Reshaping a minibinder against ribonuclease P protein component 3

The surface covered by the binder was a largely helical patch of ribonuclease P protein component 3 from a Candidatus Bathyarchaeota archaeon, with hydrophobic side chains bordered by charged ones. All structures and effects on binding here were computed, and none was tested by experiment.

Target sequence: MHEFVDIGLKPKDKTTLDSMLREVKALGYSAVGTEKTDSNLINVISRTDLYPRNQNELGKQLKKLRKRTEVIVVHCDSKSVARQAARDHRVDMIRFPVDRETKKRLYLDRRQARMMRDTGVGFEVSIRDLLVDDRHLLAERIVAIKKSLDIAIKHGLPVVASSGAEDKYGLRDPHGLASLLNLLGVDYEPAMDMISTNPMSIVSVNREKLKKSYILPGVWVIESE

Starting binder, 63 residues: MSDDDLEEARAILERLDEVLALQSVEGRLVLFPDDGSSPYVIDPGDAEAYRSALEEVVEKYSR

This is the structural model for those sequences.
Amino acid sequence: MHEFVDIGLKPKDKTTLDSMLREVKALGYSAVGTEKTDSNLINVISRTDLYPRNQNELGKQLKKLRKRTEVIVVHCDSKSVARQAARDHRVDMIRFPVDRETKKRLYLDRRQARMMRDTGVGFEVSIRDLLVDDRHLLAERIVAIKKSLDIAIKHGLPVVASSGAEDKYGLRDPHGLASLLNLLGVDYEPAMDMISTNPMSIVSVNREKLKKSYILPGVWVIESE
Amino acid sequence: MSDDDLEEARAILERLDEVLALQSVEGRLVLFPDDGSSPYVIDPGDAEAYRSALEEVVEKYSR
Repeated sequence: MHEFVDIGLKPKDKTTLDSMLREVKALGYSAVGTEKTDSNLINVISRTDLYPRNQNELGKQLKKLRKRTEVIVVHCDSKSVARQAARDHRVDMIRFPVDRETKKRLYLDRRQARMMRDTGVGFEVSIRDLLVDDRHLLAERIVAIKKSLDIAIKHGLPVVASSGAEDKYGLRDPHGLASLLNLLGVDYEPAMDMISTNPMSIVSVNREKLKKSYILPGVWVIESE
Repeated sequence: MSDDDLEEARAILERLDEVLALQSVEGRLVLFPDDGSSPYVIDPGDAEAYRSALEEVVEKYSR
């Protein structure tokens, strides 16, 4: 039995988030990932997405945020950022942008995958990237995501899938998300793991660290790992 | 699209053609999870949308 997680909700405001939390619970999810908030409806995992322009900015951003967020995802706009993110144990997952019309599209290559396997950094697929009307754009995104996904799976990386939903209309039930991954060639059980076991493994480790660090309101013990 | 991208697009398209051909012959494709969860039907609209997009790109860039 899977405990389902949509670790990538992207609401623009609190009212939209509240609407999404009701819908995601109704769809059968046990937990969600979004910016830090309180909720009695569902288990909320605090998640921060970083868009560093270079390695130095990434380092500064990670130092500032590790204490206050459970999951850190780095959007890698260059190979140098991607390589650095893969070596930093504070990074939980990376993504490559697919919404750029550029001559140079970044993919997860074999060297990157080996680095991520060694540090345990995961690869995230956002289903929102595939919800576009333009057929040429959709085809380009399918290919880009599939190329990275195949390499991630072949190298045994933690792969996570999420809706990327900005409102309740972007949400999909757990089996619906898994079926979209299955259409990309992911076997069904691994696809289910990408929305359950895999994200929860990341969260469980990070929550245990935060429990040991938290003593009183405003007081934490900082542990090196 | 690069030649490598087109090769990947053709591979995905071949899989989607197989999925859709099986649905038309066998009816709906149903996933039976090992953990006893309810079976799930693959949405033919999603498969057709992906196939249509990839077919258009392959046709455009093939010579």

The binder's first helix lay along target Val143, Lys146 and Leu183, its second helix covered Arg135, Leu138, Ala139 and Ile142, and a strand passed Ser179. Residues numbered above 100 belong to the target, and all others to the binder. A script chose the swaps, and each mutant was built on and compared with the parent, the best design up to that point.

The predicted effect of Ser38Pro + Tyr50Trp on affinity was beneficial. Tyr50, in the second helix, had rested against target Leu138, Ile142, Leu183 and Leu184. Tryptophan kept these neighbors, reached Leu130 and Leu180, and hydrogen-bonded to the Leu130 backbone. Its larger ring probably filled this hydrophobic pocket better, while loop residue Pro38 only grazed Tyr188, though neither swap was tested alone. This mutant became the parent.

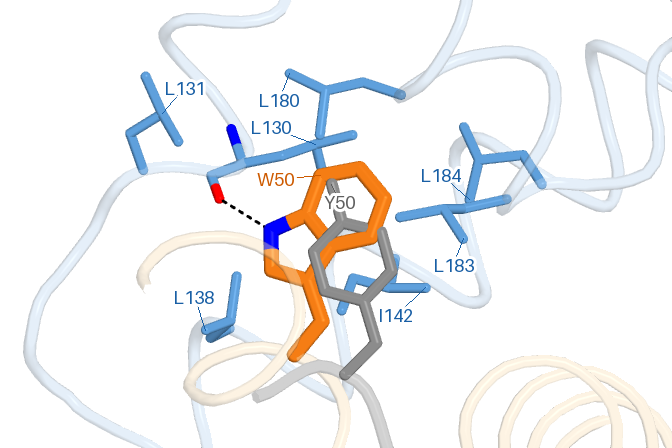
Tyr50Trp among target Leu130, Leu138, Ile142 and Leu183, with the old side chain gray, the new one orange and target residues blue. Only one of the repeated predictions is pictured each time, with dashes for its possible hydrogen bonds; only those that persist from model to model count as bonds in the text.

Ile12Tyr + Arg15Met + Val57Pro + Lys60Tyr bound far less well than the parent in the prediction, with no reliable placement on the target. In the first helix, Ile12 had touched Ile142 and Lys146, and Arg15 had hydrogen-bonded to Asn182. In the second, Val57 had met Ala139 and Lys60 had brushed His136. Lost hydrogen bonds or a helix-breaking proline could each have been responsible.

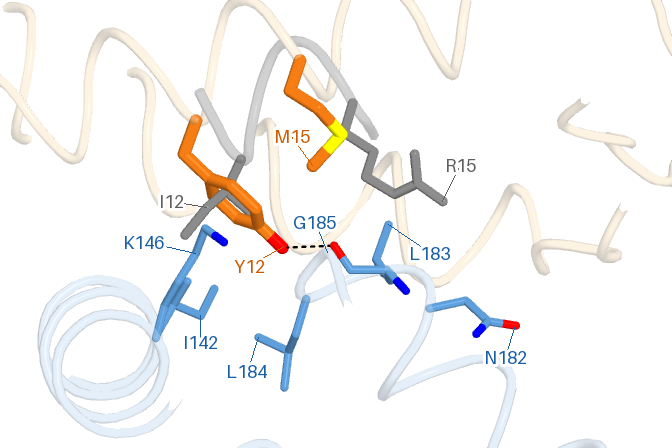
Ile12Tyr and Arg15Met beside target Ile142, Lys146, Asn182 and Leu183.

Arg15Lys + Leu31Ile + Pro38Lys + Tyr40Glu gave a modeled loss in affinity. Lys15 lacked arginine's hydrogen bonds to Asn182, Ile31 met Tyr188 instead of Asn182, and Lys38 had no lasting partner. On the second strand, Tyr40 had spanned His175, Ser179, Asn182 and Tyr188, whereas glutamate kept only His175. This edge of the interface had thinned, though no single swap could be blamed.

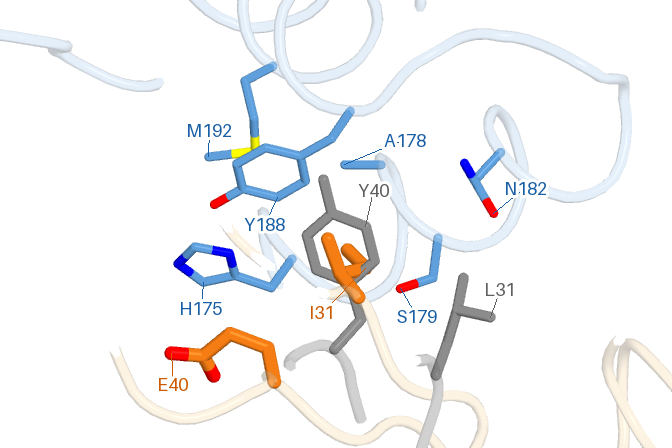
Tyr40Glu and Leu31Ile near target His175, Ser179, Asn182 and Tyr188.

Given Pro38Tyr + Trp50Ser, the mutant was expected to fall far short of the parent, and no convincing complex formed. Pro38 had been peripheral, but Trp50 had occupied the leucine-rich pocket. A small, polar serine would leave that space mostly empty, making it the likelier cause.

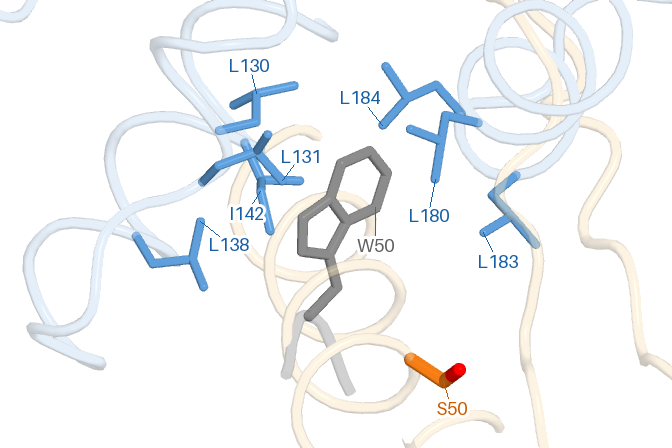
Trp50Ser, laid onto the parent's pose, among target Leu130, Leu138, Ile142 and Leu183.

Versus the parent, Ile42Val + Leu54Phe was predicted to be much the weaker binder, and its position was uncertain. Strand residue Ile42 had lain against Ser179 and Leu183, and helical Leu54 against Ala139 and Ile142. Both swaps remained hydrophobic, so shape may have mattered: valine reaches less far, and phenylalanine needs more room.

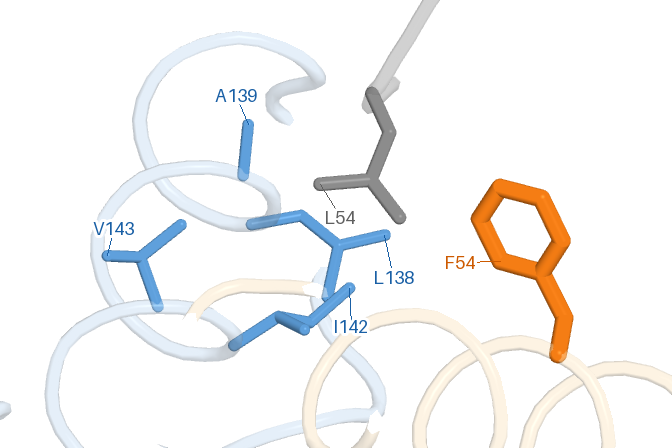
Leu54Phe, laid onto the parent's pose, near target Ala139 and Ile142.

Ile42Lys + Ala53Leu was predicted to reduce affinity sharply, again without a dependable complex. Lysine put a charge where Ile42 had met hydrophobic Leu183. Leucine added bulk where Ala53, in the second helix, had sat against Arg135, Leu138 and Ala139. Either could have disrupted the fit.

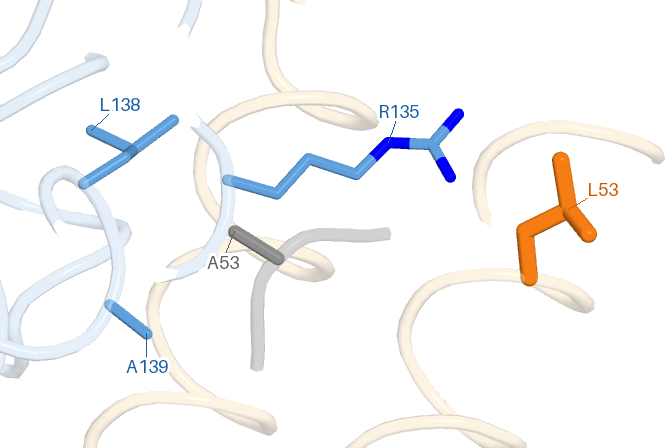
Ala53Leu, laid onto the parent's pose, facing target Arg135, Leu138 and Ala139.

The computed effect of Tyr40Glu alone was detrimental. Glutamate hydrogen-bonded to His175 and still touched Tyr188, but gave up Ser179 and Asn182, and binder Leu31 also lost Asn182. This swap was therefore sufficient for a loss, perhaps because a new hydrogen bond did not repay the cost of partly burying a charge.

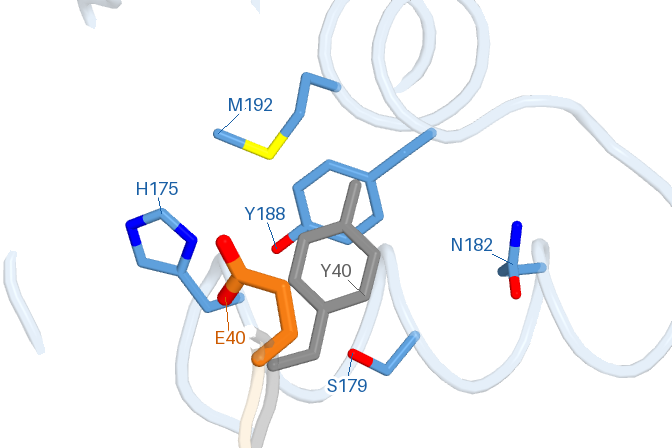
Tyr40Glu near target His175, Ser179, Asn182 and Tyr188.

Set against the parent, Glu8Arg + Trp50Tyr was far inferior in modeled binding and could not be placed with confidence. Glu8, in the first helix, had touched Val143 and Lys146 near Asp150. Arginine might have suited Asp150 but repelled Lys146, and tyrosine had earlier lacked tryptophan's bond to Leu130. Since the starting design formed an interface with Tyr50, that reversal may not have been the whole explanation.

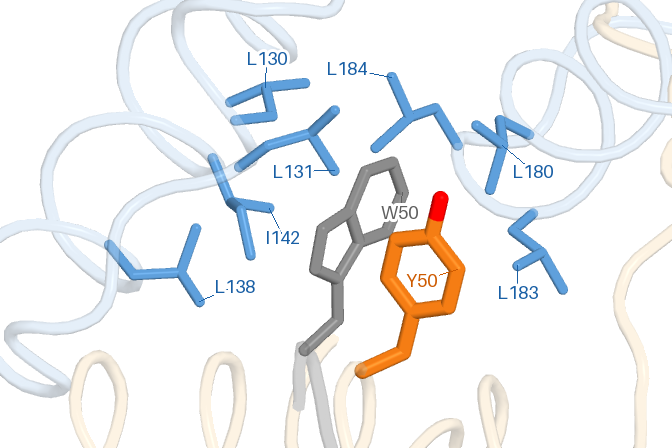
Trp50Tyr, laid onto the parent's pose, among target Leu130, Leu138, Ile142 and Leu183.

Ala53Met brought a large predicted loss in affinity and left no well-defined complex. As a lone swap, it pointed directly at position 53. Even a flexible hydrophobic chain apparently could not fit where alanine's methyl group had nestled against Arg135, Leu138 and Ala139.

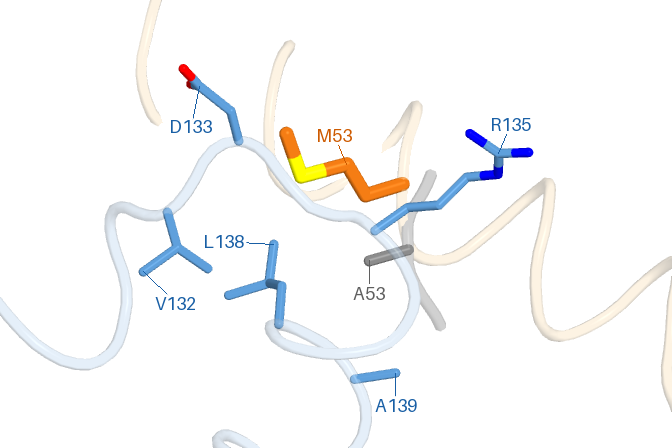
Ala53Met facing target Arg135, Leu138 and Ala139.

With Met1Lys + Leu16His, the mutant was expected to bind far worse than the parent, and its docking was unresolved. Terminal Met1 had touched Glu140, a plausible partner for lysine. Leu16, in the first helix, had covered Leu183, so the more polar histidine was the stronger suspect, although it was not isolated.

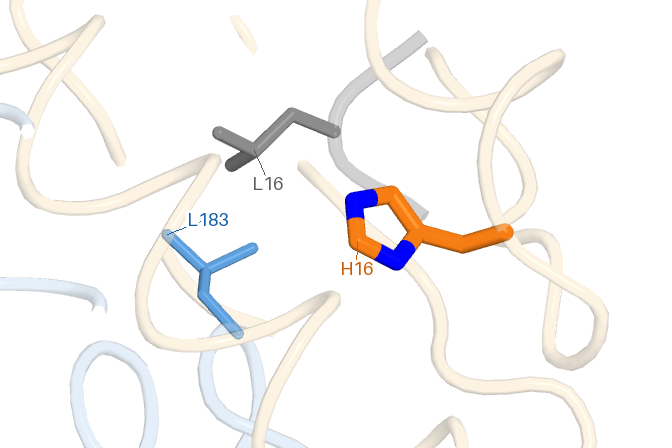
Leu16His, laid onto the parent's pose, beside target Leu183.

Tyr40Ile + Ser52Asp was predicted to be a stronger binder than the parent. Isoleucine retained Ser179 and Tyr188 while releasing His175 and Asn182. In the second helix, the hydrogen bond from Ser52 to Arg135 gave way to a salt bridge from aspartate. Charge pairing may have driven the gain, but the swaps were not separated. Position 40 evidently did not require a ring, and both changes were carried forward.

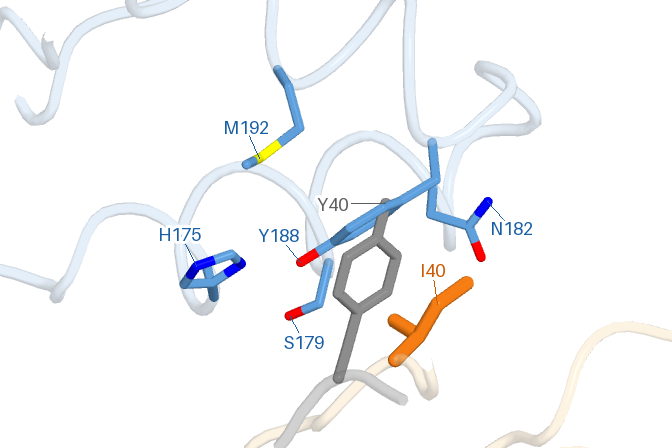
Tyr40Ile near target His175, Ser179, Asn182 and Tyr188.

Val57Ala was predicted to preserve affinity, roughly. Valine had met His136 and Ala139, whereas alanine just brushed Ala139, which binder Met1 now touched as well. Packing at this end of the helix seemed to matter little, and the parent was retained.

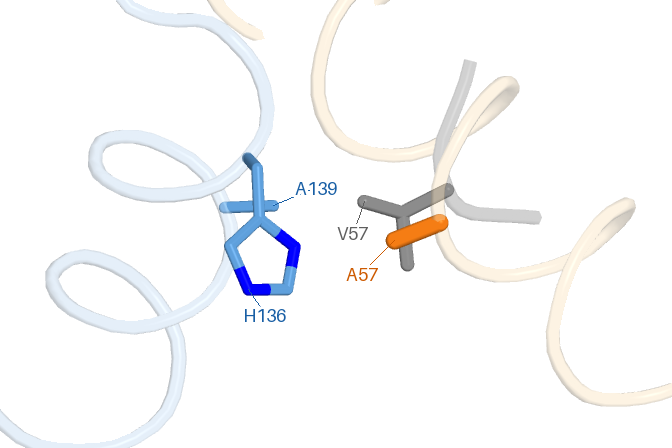
Val57Ala near target His136 and Ala139.

The estimated effect of Met1Trp + Ile42Tyr was strongly detrimental, with no trustworthy arrangement of the two chains. Met1 had contacted Glu140, and Ile42 had contacted Leu183. A tyrosine ring might have crowded the latter site. Every replacement of Ile42 had fared badly, but always alongside another swap.

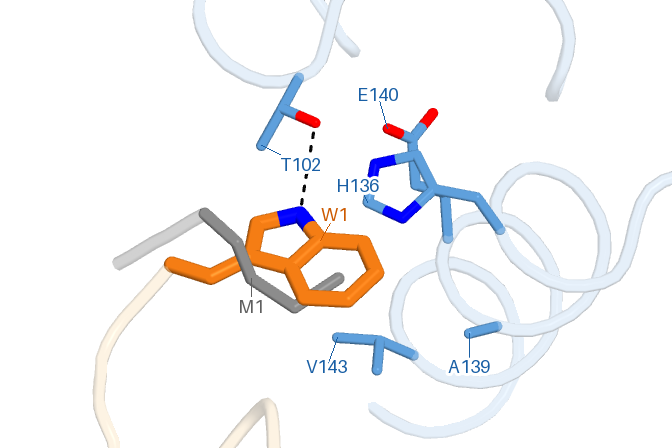
Met1Trp near target His136, Ala139, Glu140 and Val143.

Ala53Arg proved far inferior to the parent in computed binding and found no settled position. Arginine brought both bulk and positive charge toward target Arg135. Because neutral methionine had also been rejected where alanine met Leu138 and Ala139, lack of room was the simplest shared explanation.

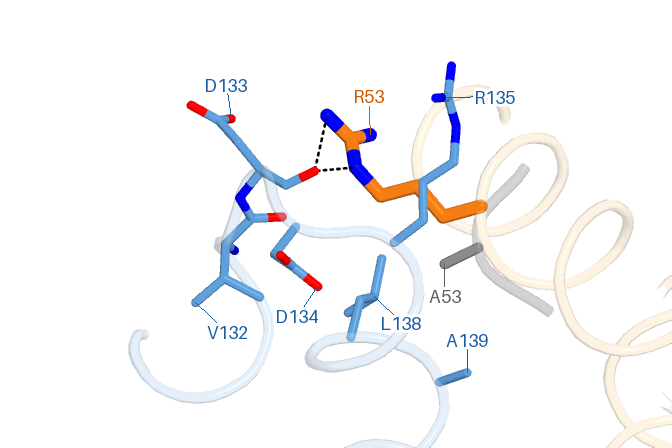
Ala53Arg facing target Arg135, Leu138 and Ala139.

Ala9Leu + Val19Thr + Arg28Lys + Glu56Asp gave a large modeled loss in affinity. Loop residue Lys28 gained a salt bridge to Asp173, and Asp56 turned a packing contact with Arg135 into another. However, Thr19 lost valine's contact with Leu183, and Leu9 lost alanine's light touch on Val143, as binder Asp5 and Glu8 also left Val143. The new charge pairs apparently could not offset a loosened first helix.

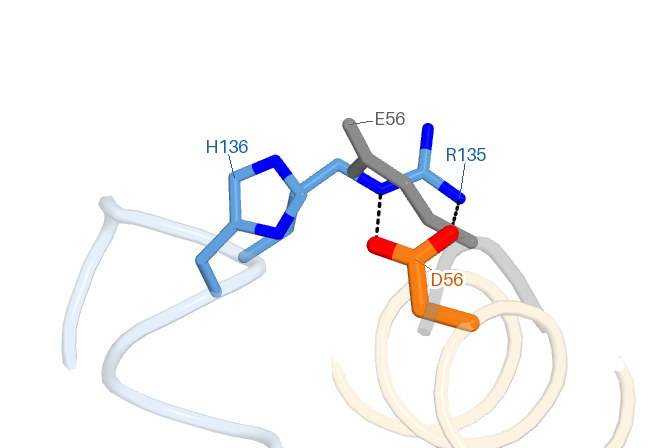
Glu56Asp beside target Arg135 and His136.

Given Leu31Asp, the mutant was expected to surpass the parent. Leucine, on the first strand, had only skimmed Asn182, and aspartate made no persistent contact. Elsewhere, binder Glu8 formed a salt bridge with Lys146 and Pro38 settled against Tyr188, while Arg15 lost its hydrogen bond to the Asn182 backbone. These mixed changes did not clearly explain the gain. The mutant became the parent.

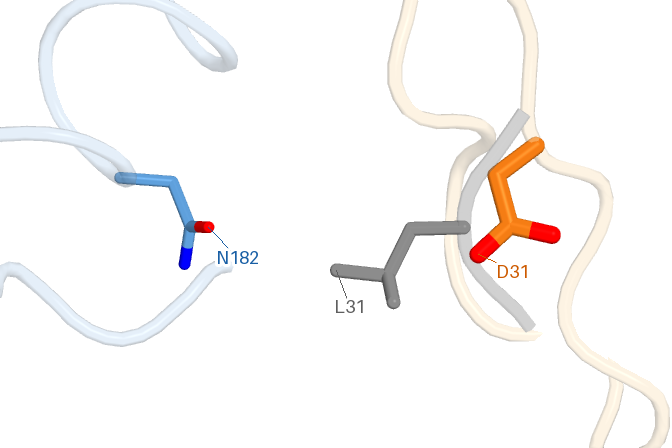
Leu31Asp near target Asn182.

Gln23Pro + Ser24Ile + Glu26Asp + Ile40Val was predicted to bind more strongly than the parent. The three loop positions had no stable target contact before or after. Val40 gave up Tyr188 and only brushed Ser179, while binder Arg15 came to rest on Leu183. Direct contacts explained little, and a change in loop shape was only a possibility. All four swaps were kept.

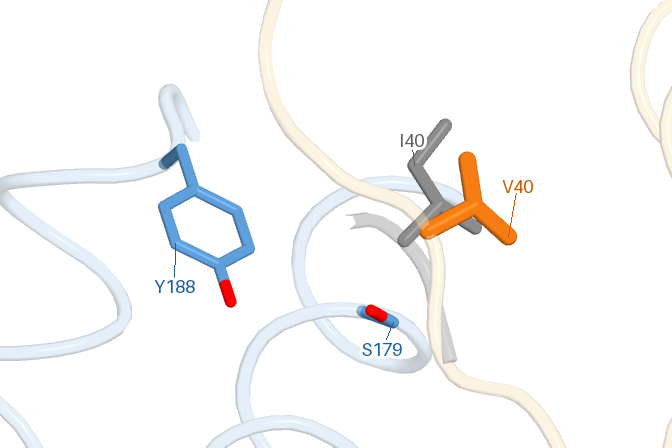
Ile40Val near target Ser179 and Tyr188.

Asp4Asn was predicted to leave affinity about the same. Neither side chain at this first-helix position engaged the target consistently, so removing the charge probably cost little. The parent stood.

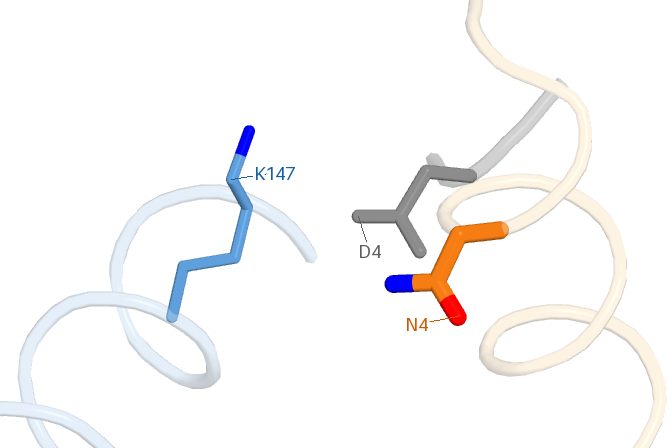
Asp4Asn near target Lys147.

The best design thus carried Gln23Pro + Ser24Ile + Glu26Asp + Leu31Asp + Ser38Pro + Tyr40Val + Tyr50Trp + Ser52Asp. It was predicted to bind far better than the starting design, with a confidently modeled interface.

Final binder: MSDDDLEEARAILERLDEVLALPIVDGRLVDFPDDGSPPVVIDPGDAEAWRDALEEVVEKYSR

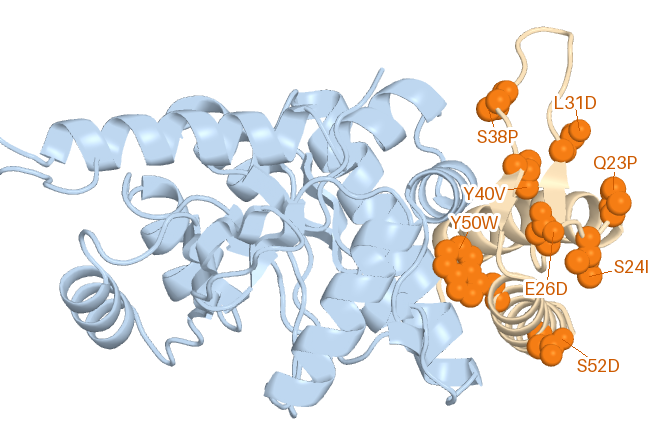
The whole final complex, with the target pale blue, the binder pale orange and side chains that differ from the start as orange spheres.

For this target, the predictions favored a closely fitted hydrophobic center. Binder Trp50 filled the pocket of target Leu130, Leu138, Ile142, Leu180, Leu183 and Leu184 and hydrogen-bonded to the Leu130 backbone. Around it, the preferred designs kept aliphatic Leu16 and Ile42 against Leu183, and Leu54 against Ala139 and Ile142, although these positions were never varied alone. The clearest requirement was a small side chain, alanine, at position 53.

At the rim, the favored design paired binder Asp52 with target Arg135, Asp46 with Arg172, Glu8 with Lys146, Asp5 with Lys147 and Arg28 with Asp173. Position 40 accepted an uncharged, branched side chain, and positions 4 and 57 tolerated modest changes. The predictions argued against bulk at 53 and glutamate at 40 and, less directly, against shrinking Trp50, putting polar groups against Leu183, or trading hydrophobic packing for extra salt bridges.